# Shaping a minibinder against peroxynitrite isomerase

The starting design is a helical minibinder of 71 residues that rests against a set of strands and neighbouring loops on its target, peroxynitrite isomerase.

Target sequence: MAFVIPEGLHEDLYPLAWMVGKWGGKGMGEYPGVPKFEYTQEVIFRHDGRPFLEYSSRSWLIDSNGDVIRPGASESGYWRIKPNRVLEVVIAHSTGLAEGWVGRISEDRPAIQLAWDSAYVAPTAKTVEDGARLYGLVDGQLFTSYDMAAMGKELQAHLWSSLERQVEA

Starting binder: ENYETYKRLLDDIDKLLDSGYSYQEVKQYIKENYPDEYIEIYGENGDELTDEETTERLKMYILFLFRKLFR

Modelled complex:
């Protein structure tokens, strides 16, 4: 199914048109030394006609009944489009991490890979050493993953989710 | 090799789901057309999985395919 260009979207952002909107769904996480957990997530990509997207993500840990245990970390930032489908993404986290990511938009399908470029870590925040992010659209759902190198462990999968587009009301 | 098979499989999954096929119907398609990958996704006893397990297994594999096809 073809997607619709959001009204007023900057032409440079047309390769990202499929991401624009509000997304909600469920994810899972694990990492060495951490029990497996589940969460719900809301992701928002907005624009105001300028050549970048405003990004935010919030999450909530849930129990086996789907009831919220507590809020998870949140993050927000900007996805800046560059020539040749290159992305420069800056993200700040509620945990005291701020990161730069660089990546590309796939030419073949709605998919994006971001690689860790740089980070600022606040004096009391936990150090994260490396990361990778994937975003892809399948069946109108936004699939996401976050790989992390932290706590002396090599880069490996940490979080993954599948999100459905939400109706704004 | 594996890259071309993974690319074709992801395209097929996307097309089938977009066309309104259920996760169970996609599982059957994979069993018939991608028997090795069927085992990777669903295991030897994939026919015995619940609807929820079938959906979860395929969603996890979609992410695996993205990891293999994009870096």
């Amino acid at each position: 199914m073809a997607f619709v260009i959001p009204e007023g979207l900057h032409e440079d952002l047309y390769p990202l048109a499929w991401m624009v909107g509000k997304w909600g769904g469920k994810g899972m996480g694990e990492y060495p030394g951490v029990p497996k957990f589940e969460y719900t997530q809301e992701v928002i990509f907005r624009h105001d006609g300028r050549p970048f997207l405003e990004y935010s993500s919030r999450s909530w840990l849930i129990d086996s009944n789907g009831d919220v245990i507590r809020p998870g970390a949140s993050e927000s930032g900007y996805w800046r489009i560059k020539p040749n489908r290159v992305l420069e993404v800056v993200i700040a986290h509620s945990t005291g991490l701020a990161e730069g990511w660089v990546g590309r938009i796939s030419e073949d399908r709605p998919a994006i890979q971001l690689a860790w470029d740089s980070a600022y870590v606040a004096p009391t925040a936990k150090t994260v050493e490396d990361g990778a992010r994937l975003y892809g659209l399948v069946d109108g759902q936004l699939f996401t993953s976050y790989d992390m190198a932290a706590m002396g462990k090599e880069l490996q999968a940490h979080l993954w989710s599948s999100l459905e587009r939400q109706v704004e009301a | 090799e594996n890259y071309e098979t993974y690319k074709r499989l992801l395209d097929d999954i996307d097309k089938l789901l977009d066309s309104g096929y259920s996760y169970q119907e996609v599982k059957q398609y994979i069993k018939e057309n991608y028997p090795d990958e069927y085992i990777e996704i669903y295991g030897e006893n994939g026919d015995e999985l619940t609807d929820e397990e079938t959906t979860e297994r395929l969603k996890m594999y979609i992410l695996f395919l993205f990891r293999k096809l994009f870096r």

All structures and binding outcomes here are computed, not measured.

Binder helix 4 covers the strands. Its M60, I62, L63 and F66 meet a largely hydrophobic surface that includes target A111, V138, F143 and W160. At one end, binder K59 hydrogen-bonds to target Q141 and S162. At the other, binder R67 pairs with target D147, and binder F70 lies against target S106, R109 and A111. Helix 1 runs beside the target loops bearing D108, R109 and D139.

Each step alters the reference, meaning the best design so far, and is compared with it. All changes are in the binder.

## 1. F70→Q

Is binding gained or reduced with F70→Q? Reduced, by prediction.

The phenylalanine near the end of helix 4 covers target S106, R109 and A111, whereas glutamine rests against target Q113. The salt bridge from binder K7 to target D108 also disappears. Losing hydrophobic cover is a likely cause, and F70 stays.

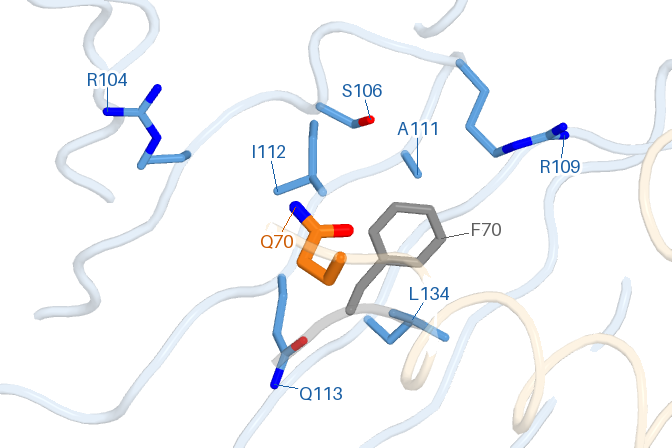
F70→Q near target S106, R109, A111 and Q113, with the old side chain gray, the new one orange and target residues blue. The close-ups each come from a single predicted structure, whose polar contacts are dashed; only those that persist from model to model count as bonds in the text.

## 2. D11→W/M60→H/R67→Y

What's the binding verdict on D11→W/M60→H/R67→Y? Unfavorable: weaker predicted binding.

Tryptophan at 11, in helix 1, touches target R109 but cannot keep the salt bridge. In helix 4, histidine at 60 still meets target W160, while tyrosine at 67 trades a salt bridge with target D147 for hydrogen bonds to it and S145. The lost charge pairs may matter, though no single change can be blamed. None is kept.

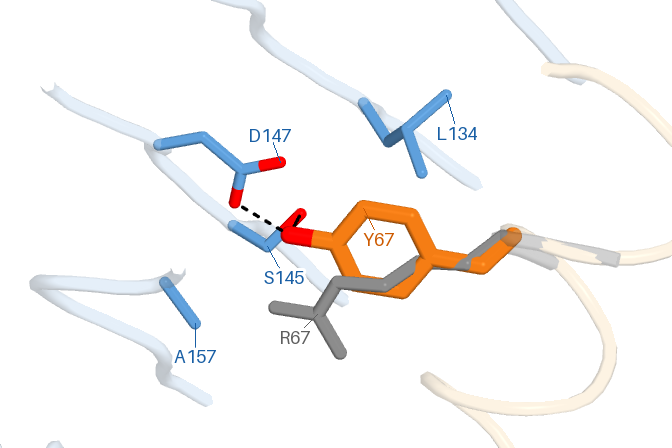
R67→Y beside target L134, S145 and D147.

## 3. R71→Q

What does R71→Q do to binding? It leaves modelled binding about the same.

The binder's last residue gives up a backbone hydrogen bond with target Q113 and now only grazes it, while binder R67 gains a hydrogen bond to target S145. The terminal arginine seems dispensable, but the reference stands.

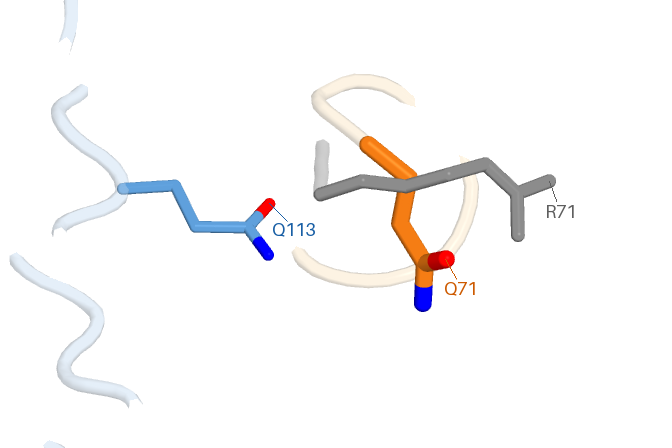
R71→Q next to target Q113.

## 4. F70→D

Does F70→D undermine what the reference already does well? Yes, it weakens predicted binding.

Like glutamine, aspartate leaves target S106, R109 and A111 for Q113, and binder K7 again loses its bridge to target D108. Two polar replacements faring poorly suggest that position 70 prefers a hydrophobic side chain. The change is dropped.

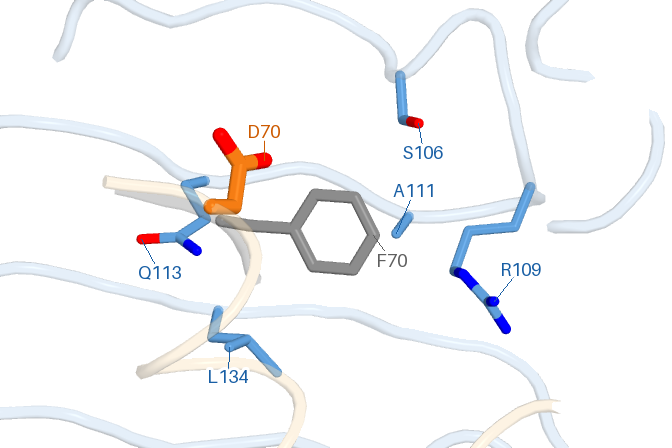
F70→D among target S106, R109, A111 and Q113.

## 5. R67→P

Quick check on R67→P: gain, loss, or wash? A predicted loss.

Proline still touches target L134 but offers no charge to target D147. It also lacks the backbone NH that a helix normally uses for hydrogen bonding, so it may strain helix 4. R67 remains.

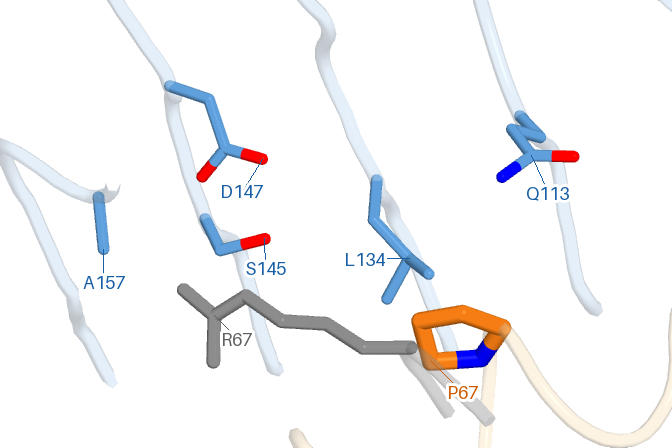
R67→P with target L134, S145 and D147.

## 6. L63→I

Is binding gained or reduced with L63→I? Gained, in the model.

At the centre of helix 4, isoleucine keeps leucine's contacts with target F143 and W160 but lets go of T144. Nearby, binder M60 now reaches target M28. Branching closer to the backbone may suit this aromatic surface, although the contacts alone do not settle why. This design becomes the reference.

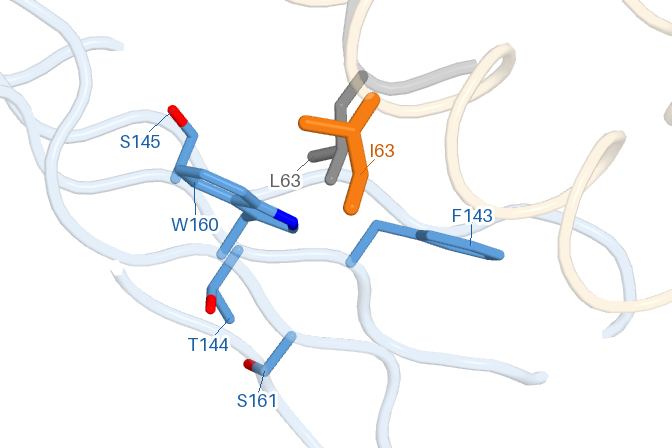
L63→I against target F143, T144 and W160.

## 7. D14→E/I62→R/F70→V

What's the verdict on D14→E/I62→R/F70→V? Unfavorable: much weaker predicted binding.

The binder can no longer be placed reliably, so its new contacts are unknown. In the reference, binder D14 engages target R109, V138 and D139, binder I62 meets target V138 and F143, and binder F70 covers the patch around target A111. Forcing arginine into the hydrophobic site at 62 is a plausible cause, but it is not tested alone. All three changes are discarded.

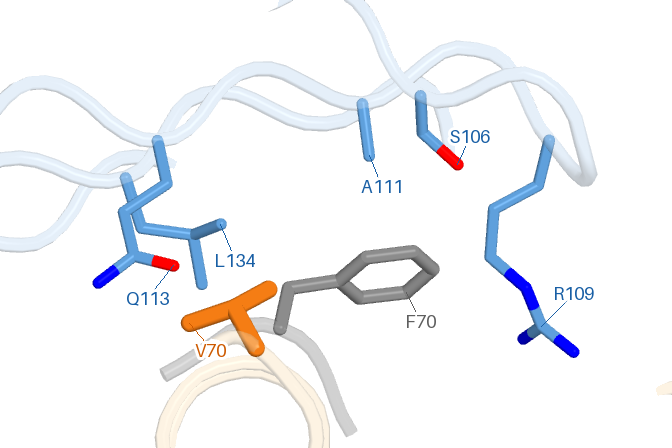
F70→V with target S106, R109 and A111.

## 8. L10→F

What does L10→F do to binding? It impairs computed binding.

The larger ring in helix 1 keeps contact with target R109 and adds V138. However, binder D14 loses both its contact with target V138 and its hydrogen bond to the target D139 backbone. The ring may crowd out a useful neighbour, so L10 stays.

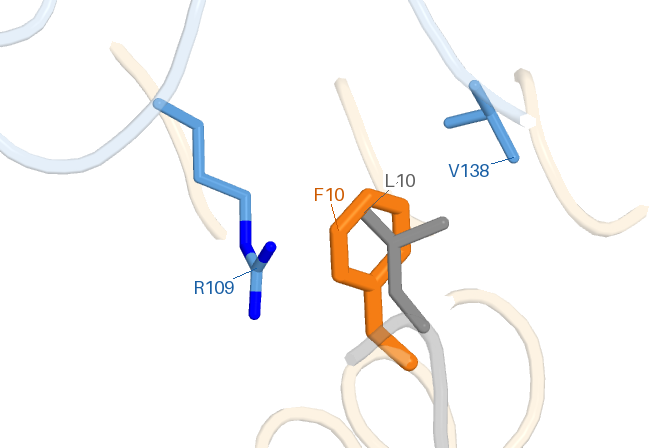
L10→F beside target R109 and V138.

## 9. D11→K

Does D11→K undermine the reference's hold on the target? Yes, by prediction it does.

Aspartate forms a salt bridge with target R109, whereas lysine finds no lasting partner. Reversing the charge probably turns attraction into repulsion, which argues for an acid here. D11 is retained.

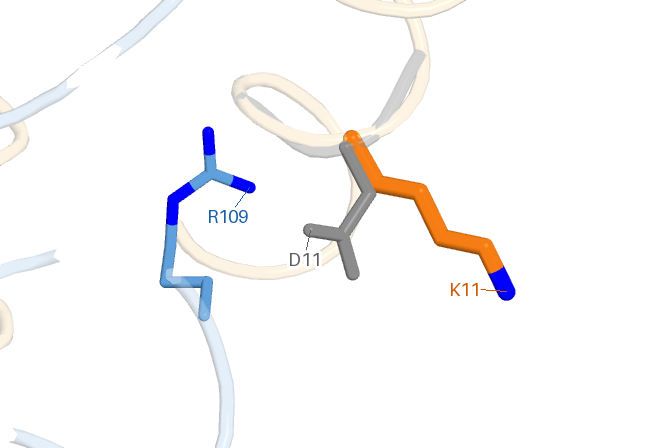
D11→K near target R109.

## 10. D18→R

Quick check on D18→R: gain, loss, or wash? A predicted gain.

The aspartate in helix 1 sits close to target D139, another negative charge. Arginine instead lies against that residue and makes a backbone hydrogen bond with it. No salt bridge appears, so relief of repulsion and closer contact are the likely benefits. R18 joins I63 in the reference.

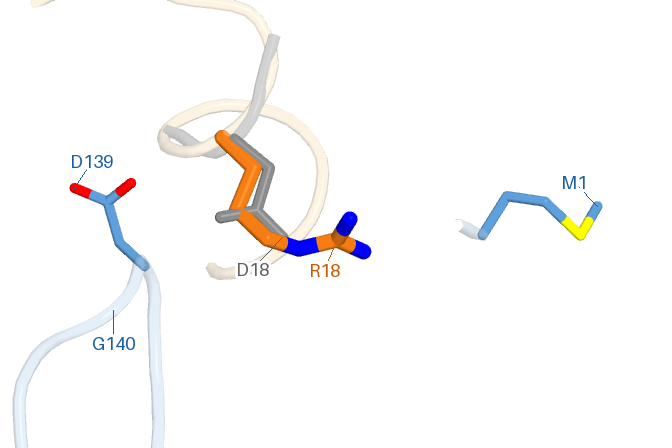
D18→R near target M1, D139 and G140.

## 11. E37→I/R67→K/F70→L

Is binding gained or reduced with E37→I/R67→K/F70→L? Gained, as computed.

Position 37, in helix 3, has no persistent target contact before or after. Lysine at 67 preserves the salt bridge with target D147 while releasing L134 and S145. Leucine at 70 keeps target A111 and exchanges S106 and R109 for Q113 and L134. Elsewhere, binder K59 gains a hydrogen bond to target S162, and binder D14 loses its bridge to target R109.

Leucine and lysine may share this patch more comfortably, but the credit cannot be divided. All three changes are carried forward.

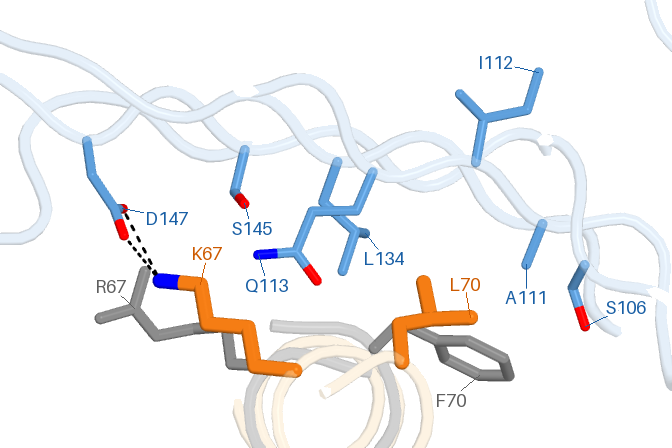
F70→L and R67→K with target A111, Q113, L134 and D147.

## 12. M60→K

What's the binding verdict on M60→K? Indifferent: no real difference is predicted.

Both side chains lean on target W160 from helix 4. Lysine's long carbon stem can apparently stand in for methionine against the ring. The reference keeps M60.

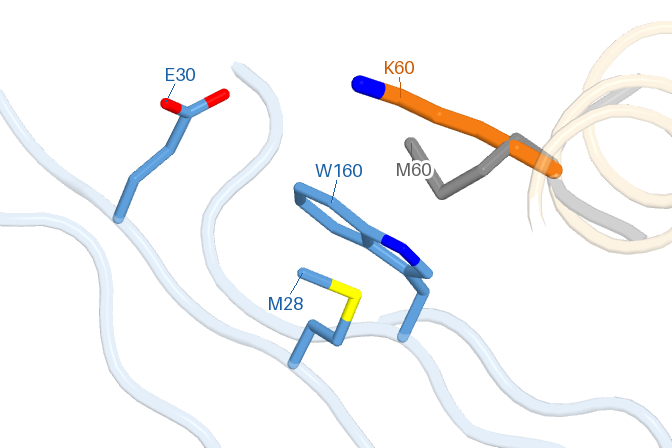
M60→K near target M28, E30 and W160.

## 13. L10→D

What does L10→D do to binding? It severely impairs predicted binding.

Leucine's nonpolar contact with target R109 becomes a salt bridge, and binder D14 also pairs with that arginine. Yet D14 loses target V138 and the D139 backbone, as it does with phenylalanine at 10. Leucine may be what seats helix 1 between the two loops, a role extra charge pairs do not seem to replace. The change is rejected.

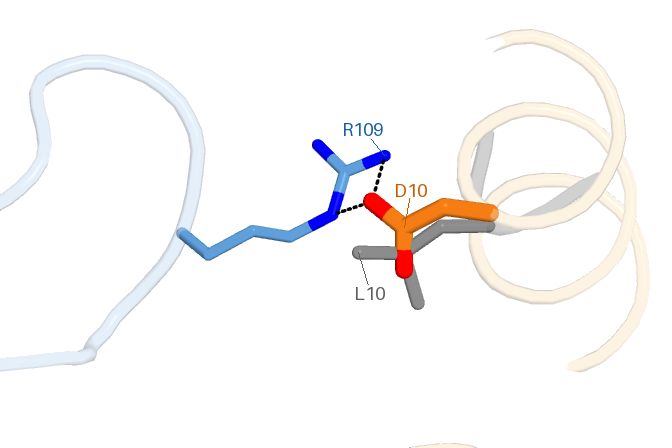
L10→D beside target R109, with the old binder laid onto the new pose.

## 14. L17→F

Does L17→F undermine what the reference does well? No, predicted binding keeps pace.

The ring in helix 1 retains target D139 and adds V138. Meanwhile, binder I62 loses target V138, and binder R18 loses its hydrogen bond with target D139. Gains and losses appear to cancel, and L17 stays.

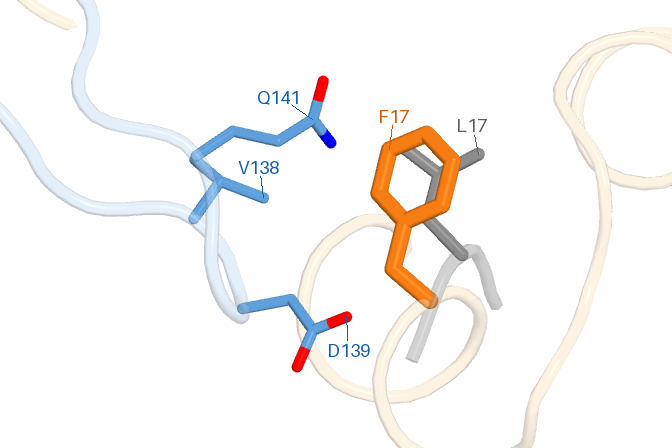
L17→F with target V138, D139 and Q141.

## 15. R18→D/I63→M/L70→F

Quick check on R18→D/I63→M/L70→F: gain, loss, or wash? A large predicted loss.

Aspartate at 18 again faces the like charge of target D139. Methionine at 63 still meets target F143 and W160, and phenylalanine at 70 returns to target S106 and R109. Step 10 suggests that the aspartate contributes, while the shares of the other two are unknown. The reference is unchanged.

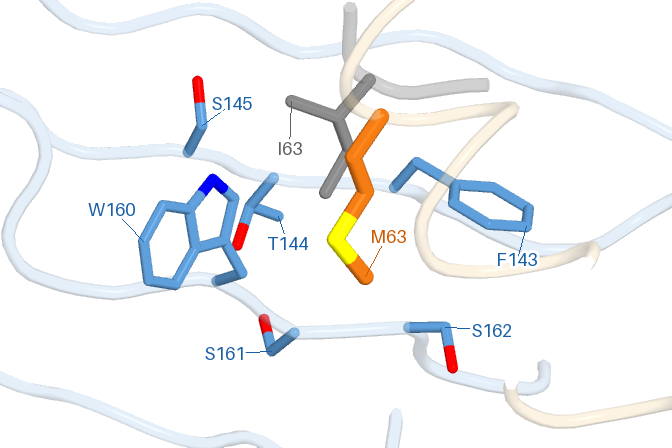
I63→M against target F143 and W160.

## 16. K7→R/L10→A/D14→P

Is binding gained or reduced with K7→R/L10→A/D14→P? Greatly reduced, in the model.

Arginine at 7 brings positive charge close to target R109, which alanine at 10 scarcely reaches. Proline at 14 keeps target V138 but loses the hydrogen bond to the D139 backbone, and binder R18 also lets go of that residue. Repulsion, poorer packing and a distorted helix 1 could each contribute. None of the changes is kept.

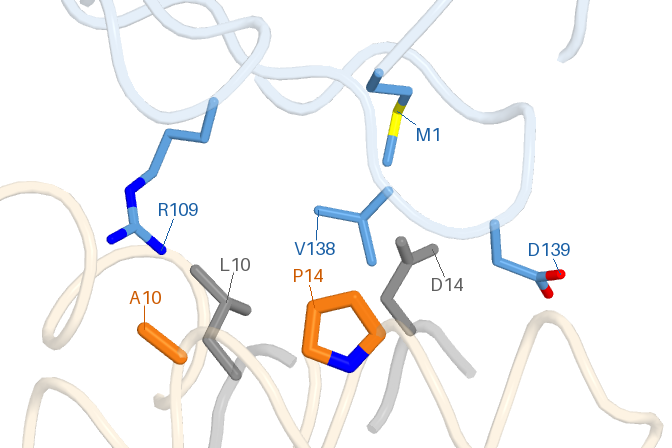
D14→P and L10→A near target R109, V138 and D139.

## The resulting design

The best design comes from step 11. It carries D18→R/E37→I/L63→I/R67→K/F70→L, has a confidently modelled interface, and is predicted to bind far better than the start.

Final binder: ENYETYKRLLDDIDKLLRSGYSYQEVKQYIKENYPDIYIEIYGENGDELTDEETTERLKMYIIFLFKKLLR

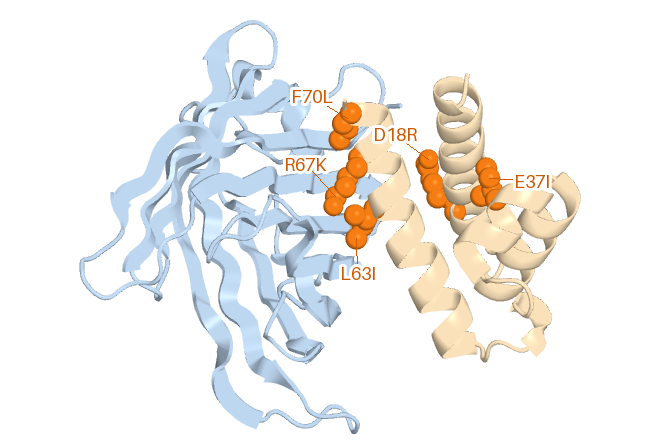
The final complex, with the target pale blue, the binder pale orange and side chains that differ from the start as orange spheres.

## What this target wants

On binder helix 4, the predictions favor a hydrophobic face: I62 against target V138 and F143, I63 against target F143 and W160, and F66 and L70 over target A111 and L134. Polar contacts flank it, with binder Y23 and K59 bonding to target Q141 and a positive residue at 67 pairing with target D147. Binder position 60 accepts methionine or lysine, and 71 accepts arginine or glutamine.

On binder helix 1, they favor leucine at 10 and an acid at 11 beside target R109, aspartate at 14 to meet the target D139 backbone, leucine or phenylalanine at 17, and arginine at 18.

They disfavor an acid at binder position 18, lysine at 11, glutamine or aspartate at 70, proline in the contacting helices and, less certainly, charge at 62. They also disfavor replacements at 10 that add a contact at the expense of binder D14's hold on the target.